# Mutating a minibinder against a transposase InsH domain

Our target was the transposase InsH N-terminal domain-containing protein from the PVC group.

Target sequence: MMTKFDASKPIQGNLFKVMLRDIVSPEHGLVRLGNALDWGRFEEALAPVYCADNGRPSIPVRTMVGLALLKDMFGLSDQEVLDNWCKDPYWQYFCGGVFFEHEPPTDQSAMSRWRKRAGESGAMDMIKETLASIGAQTFVRAHSRTGKEMP

Starting minibinder: SSSKIAFERLRRLIKNADMSDEDKEKLLDLIDQIEEAKEEGDKEKAIELRKEAAKVIAEASNNPDFEFLKMILMLKLAMSLGDFISDEFEN

Computed backbone of the complex, before any changes:
């Protein structure tokens, strides 16, 4: 029998947790990018990398891929990525967060091990191919106001 | 050749973006310098030029609908550098 309730945990903490979806702007670039990416394809590509541990939960693919993308997009160290993630609800949303969290979702050692395993698996080539197509799937030209290429 | 393709895709996106011609010219010049630094193996220069390019992208705003474009450009800039400037510990 597991007693999960801990009387020392305040109920107010759970009642006051902020859902990221309710505070991020849908027009923010990271929100739109996070909604446009096919995270399911990344999950499929990385499935071989994610071996089942004996009862230990795996860090979600969206979280690890999201951190790696943010690291590369902003040219940051692993520690800088984790520090910024803790400060920014848009980074947490991009990485698949539901509630605003004050603790990093992983550590520098786990990020390093993940990159090595993902690189060795060949999954990174499929991820890069998916990312390469995203500009072709969206209209990055604002020709709608000129009327020249309107459907 | 994979690197060249990534830089050409980035240039195409910049040329077609709805931003001022001044910002486009500045970005394309920075992209040329970034590619040169990568070919020369100069990681430190590539990192600094990337930061400058990211600032131009972040400040470019000819249309309030461009926040998504900014993120796409940032992503494509990152893909152009690939693993060249990635660092497990510090940049």

All the structures and binding outcomes here came from a prediction model, and none was measured.

## The face of the binder's fourth helix

When I72Y+D83E+E88Q was introduced, the predicted verdict was impaired binding. In the parent, our starting design, Ile72 rested against target Ile134, while Asp83 only grazed target Lys128 and Glu88 had no lasting partner. The mutant could not be placed reliably on the target. We might suspect that tyrosine was too bulky for an isoleucine's place, but the three mutations were not separated.

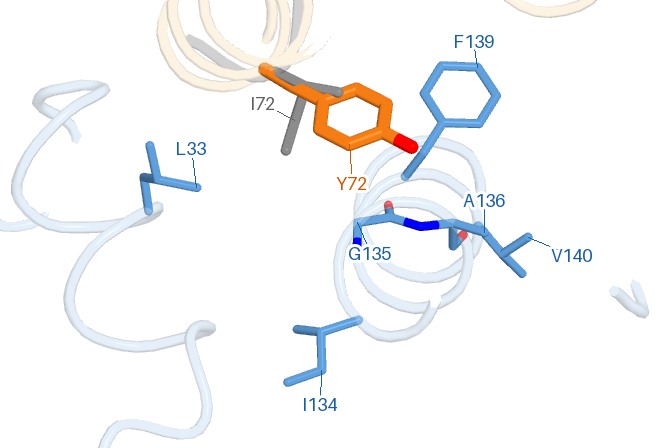
I72Y is shown near target Leu33, Ile134 and Gly135, with the old side chain gray, the new one orange and target residues blue. Throughout, dashed lines are the polar contacts of just the one model drawn; some don't hold up in repeat predictions, and the text doesn't count them.

M71F+A78R rendered the binder far less potent in the prediction. The parent's Met71 lay against target Gly29, Leu30 and Leu33, and its Ala78 against target Asp72. Both replacements added bulk at the interface, but with no trustworthy pose we could not tell whether either was at fault alone.

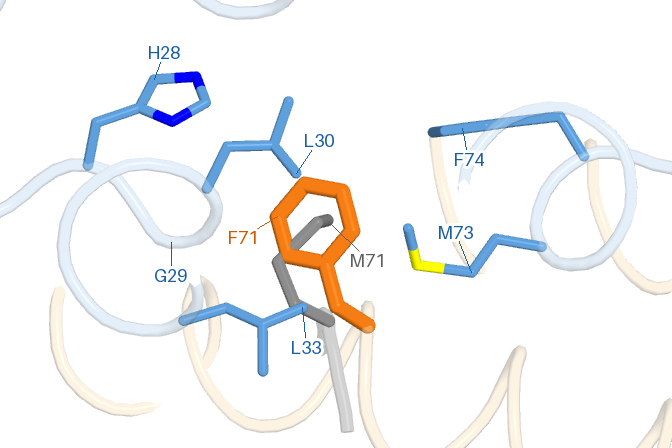
M71F is shown with target Gly29, Leu30, Leu33, Met73 and Phe74.

The predicted effect of M71F+K76A, judged against the parent, was an improvement. Phe71 kept target Gly29 and Leu30 and traded Leu33 for Met73 and Phe74, hydrophobic neighbors well suited to an aromatic ring. Ala76 gave up the lysine's hydrogen bond to the backbone of target Ala132.

The binder also shifted. On its first helix, Arg9 formed a salt bridge with target Glu129 and Leu13 met target Ala136, while its Met74 and Met79 lost some packing. Phenylalanine at 71 could evidently fit, perhaps helped by the shorter side chain at 76. This mutant became the parent.

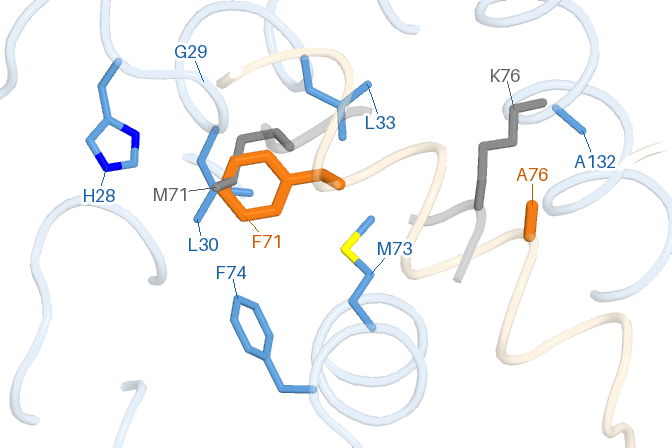
M71F+K76A is shown with target Gly29, Leu30, Met73, Phe74 and Ala132.

F68M+L69K seemed to diminish the predicted affinity. Met68 touched target Arg32 and Leu33, just as the phenylalanine had. But the binder's Leu69 had leaned on target Thr138 and Phe139, and lysine held neither. The pose moved, and despite some new packing elsewhere, the contacts of binder Arg9 and Leu13 were lost. That made the lysine the likelier culprit.

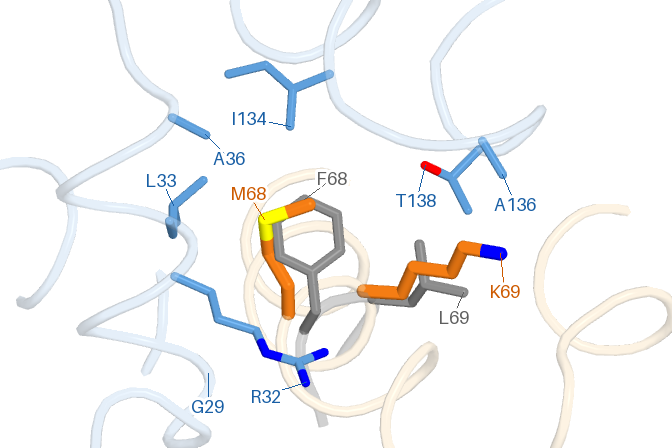
F68M+L69K is shown with target Arg32, Leu33, Ile134 and Thr138.

The F68M+A78R mutant was predicted to bind far better. Met68 still met target Arg32 and Leu33, and Arg78 lay against target Asp72, as the alanine had. Elsewhere, binder Leu69 and Phe89 actually lost contacts, so the contacts alone did not explain the gain. A flexible methionine may have settled more easily, and a positive charge plausibly suited the aspartate, though no salt bridge appeared.

Notice that Phe71 and Arg78 had fared badly together before. With Ala76 and Met68 alongside them they did well, so their value apparently depended on their neighbors. We carried both new mutations forward.

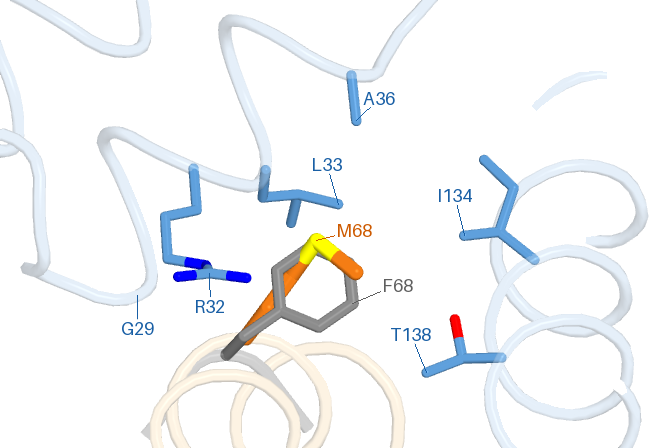
F68M is shown with target Arg32, Leu33, Ala36 and Ile134.

With I47V+L69K introduced, the computed verdict was weaker binding. Position 47, in the binder's third helix, had no persistent target contact either way. Binder Leu69 had been resting on target Gly135, and the lysine lay against target Phe139 instead. Both mutants carrying L69K had now fallen behind, suggesting that this nonpolar spot preferred leucine to a charge.

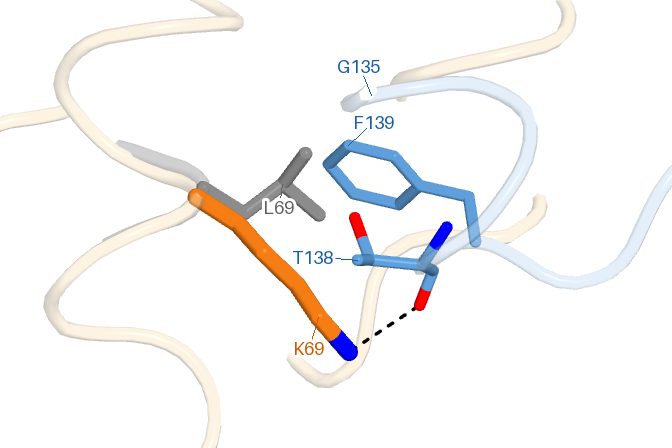
L69K is shown with target Gly135, Thr138 and Phe139.

F71A+I72L+E90L left the binder far less potent in the model, and its placement became uncertain. The parent's Phe71 spanned target His28, Gly29, Leu30, Met73 and Phe74, and its Ile72 met target Leu33, Ile134 and Gly135. Alanine probably left a hollow where the ring had been, and leucine changed the shape next door. Removing the like-charge pairing of binder Glu90 with target Asp72 did not rescue the combination.

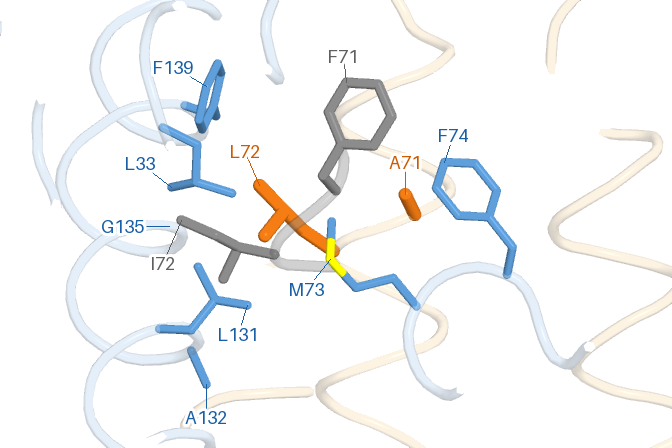
F71A+I72L is shown with target Leu33, Met73, Phe74 and Gly135.

## The polar rim around target Asp72 and Arg32

The modelled effect of R50Y+E67Q, relative to the parent, was neutral. Arg50, on the binder's third helix, had hydrogen-bonded to the backbone of target Asp72, whereas tyrosine only brushed Asp72, Phe74 and Gly75. Position 67 skimmed target Gly29 with either side chain. The arginine's bond looked dispensable, although a new backbone hydrogen bond from binder Phe89 to target Lys71 may have compensated. We kept the parent.

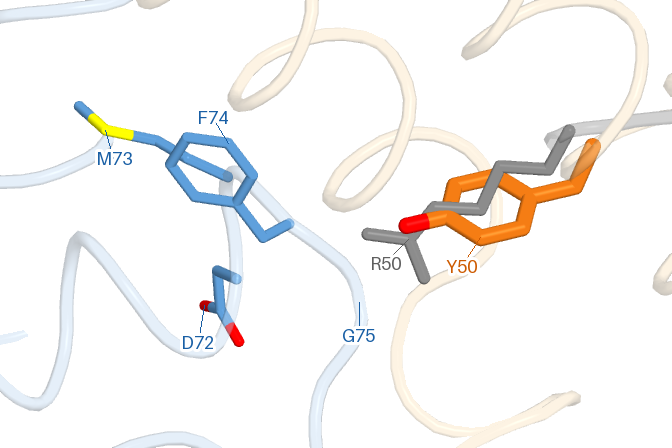
R50Y is shown with target Asp72, Met73, Phe74 and Gly75.

R78E+M79Q appeared to cut the predicted affinity sharply, leaving no dependable pose. The parent's Arg78 sat against target Asp72, where a glutamate would probably be repelled. Its Met79 lay along target Lys128 and Glu129, and a polar glutamine might cover their carbon stems less well. Either mutation could have contributed.

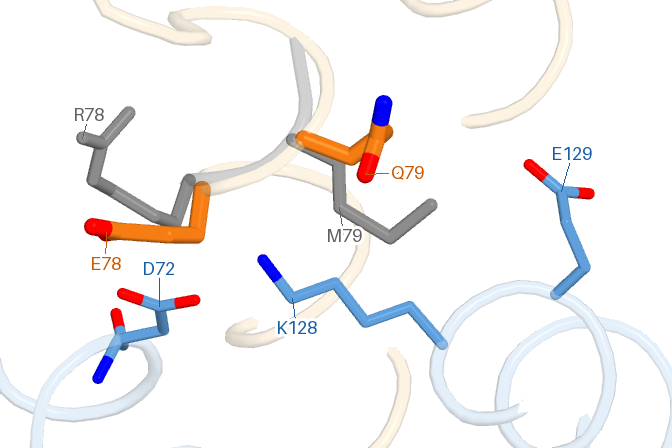
R78E+M79Q is laid onto the parent's pose, with target Asp72, Lys128 and Glu129.

The E67Q+M68L+R78G mutant bound far worse in the prediction. Gln67 remained marginal, and it had already appeared in a neutral mutant, which pointed to the other two mutations. Leu68 kept target Arg32 but lost Leu33, and Gly78 scarcely reached target Asp72. Glycine also tends to loosen a helix. An extra hydrogen bond from binder Arg50 to the backbone of target Met73 did not make up the difference.

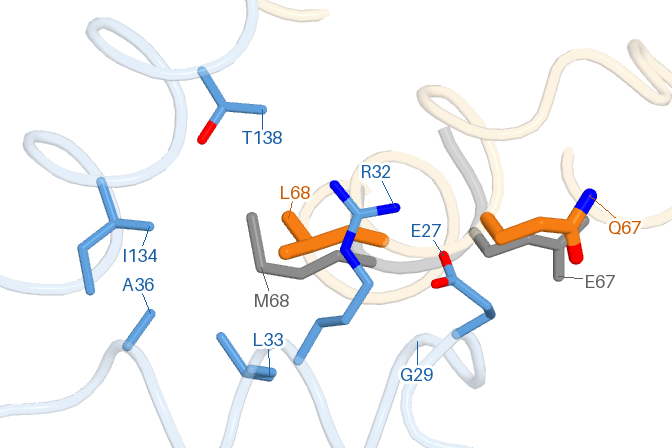
E67Q+M68L is shown with target Glu27, Gly29, Arg32 and Leu33.

When P64Y+E90R was introduced, the predicted verdict was severe impairment. Pro64, at the start of the binder's fourth helix, had lightly touched target Glu27 and Arg32. Glu90, in its tail, lay near target Asp72, so reversing that charge looked reasonable on paper. Yet the model found no convincing arrangement. Perhaps the proline was needed to start the helix cleanly, but the contacts did not settle the matter.

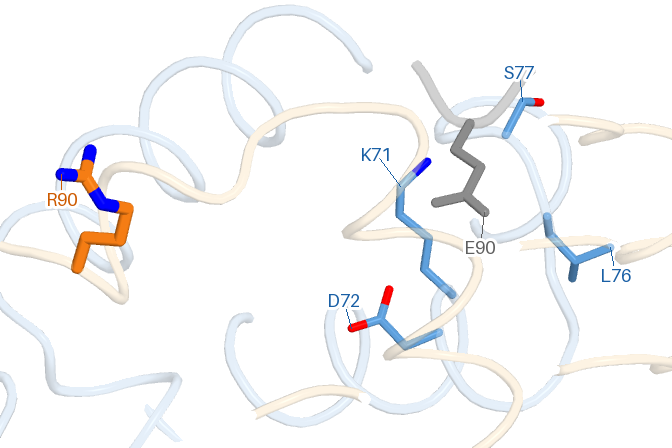
E90R is laid onto the parent's pose, with target Lys71, Asp72 and Leu76.

D65E+E67M made the binder far less potent by prediction, again without a reliable pose. The parent's Asp65 formed a salt bridge with target Arg32 and rested against target Thr138, while its Glu67 hardly touched the target. Glutamate kept the charge at 65 but added a carbon, which may have spoiled the geometry. We could not exclude harm from the methionine.

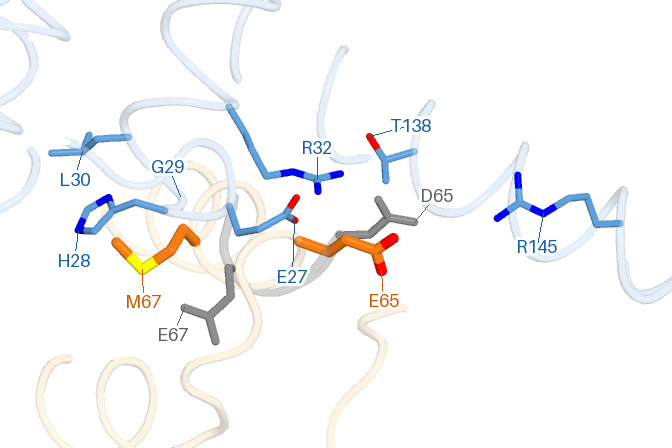
D65E+E67M is laid onto the parent's pose, with target Gly29, Arg32 and Thr138.

## The edge of the interface and the binder's loops

The computed effect of M79S+F89R, set against the parent, was a reduction in binding. Serine lost the methionine's packing along target Lys128 and Glu129, keeping only a glancing touch on Lys128. In the binder's tail, Phe89 had just brushed target Leu76, and arginine found no regular partner. The shortened side chain at 79 seemed the larger loss.

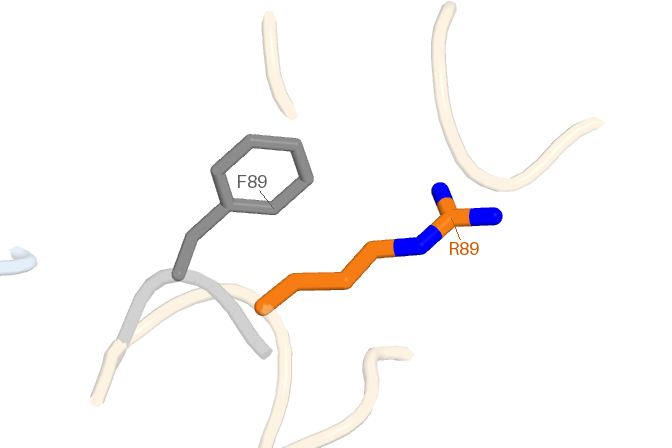
F89R is shown with no target residue close enough to be drawn.

N62G+L73I+E88K seemed to enhance the predicted affinity. None of these binder positions, two in loops and one in the fourth helix, held the target before or after. The only contact change was that binder Leu13 lost target Ala136, so the interface offered no explanation. The benefit may have come through the binder's own fold or charge. This mutant became the parent, with all three mutations.

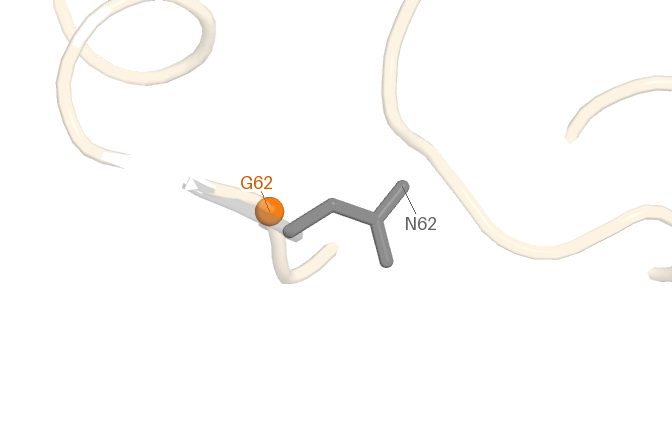
N62G is shown with no target residue near enough to appear.

## The hydrophobic patch around target Met73

The I72T+M74W mutant was predicted to bind far worse, and it could not be positioned with confidence. The parent's Ile72 met target Leu33, Ile134 and Gly135, and its Met74 lay against target Met73 and Phe74. Threonine brought a hydroxyl to a greasy surface, and tryptophan may have been too large for the methionine's space.

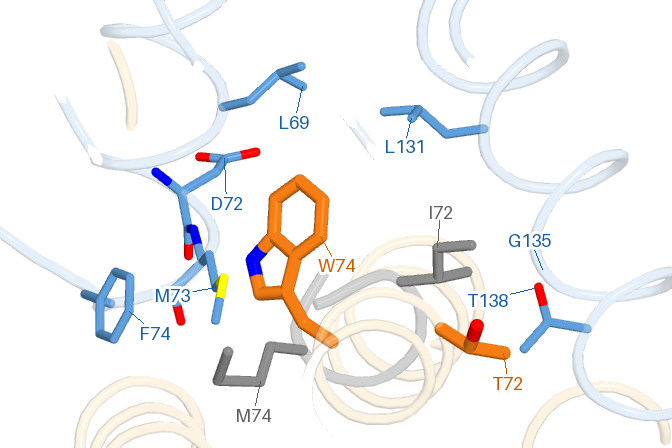
I72T+M74W is shown with target Met73, Phe74, Leu131 and Gly135.

With L75D+M79Y introduced, the modelled verdict was a large loss of binding. Binder Leu75 had nestled against target Leu69, Lys128 and Leu131. Aspartate did gain a salt bridge to Lys128, but it lost target Leu69 and put a charge beside target Met73 and Leu131, close to the negative Asp72. Tyr79 kept target Lys128 but lost Glu129 and Ala132. The salt bridge probably could not pay for burying a charge and losing that packing.

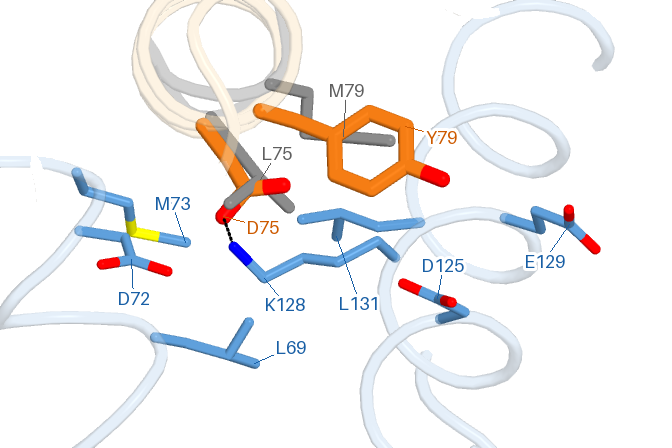
L75D+M79Y is shown with target Leu69, Asp72, Lys128, Glu129 and Leu131.

## What this target wanted

The best design carried N62G+F68M+M71F+L73I+K76A+A78R+E88K. It had a confidently modelled interface and was predicted to bind far better than the start.

Final minibinder: SSSKIAFERLRRLIKNADMSDEDKEKLLDLIDQIEEAKEEGDKEKAIELRKEAAKVIAEASGNPDFEMLKFIIMLALRMSLGDFISDKFEN

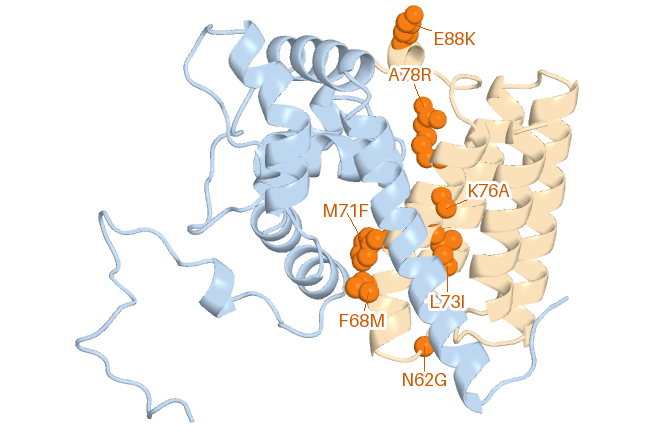
The whole final complex is shown with the target pale blue, the binder pale orange and the side chains that differ from the start as orange spheres.

The predictions favored a hydrophobic face on the binder's fourth helix. That meant Met68 against target Arg32 and Leu33, an aromatic Phe71 between target Leu30 and Phe74, and a branched Ile72 against target Leu33 and Ile134. It also meant flexible methionines at 74 and 79, by target Met73 and Lys128 respectively, and leucines at 69 and 75, by target Phe139 and Leu131.

Around that face, they favored matched charges: binder Asp65 with target Arg32, Arg9 with target Glu129, and Arg78 beside target Asp72, the last in the company of Met68 and Ala76. The binder's first helix added packing from Leu13 and Asn16 around target Phe139.

They argued against charges at binder positions 69 and 75, an acid or glycine at 78, shrinking 71, enlarging 74, and replacing Pro64, Asp65, Ile72 or Met79. Since mutations always came in groups, each of these preferences remained an inference.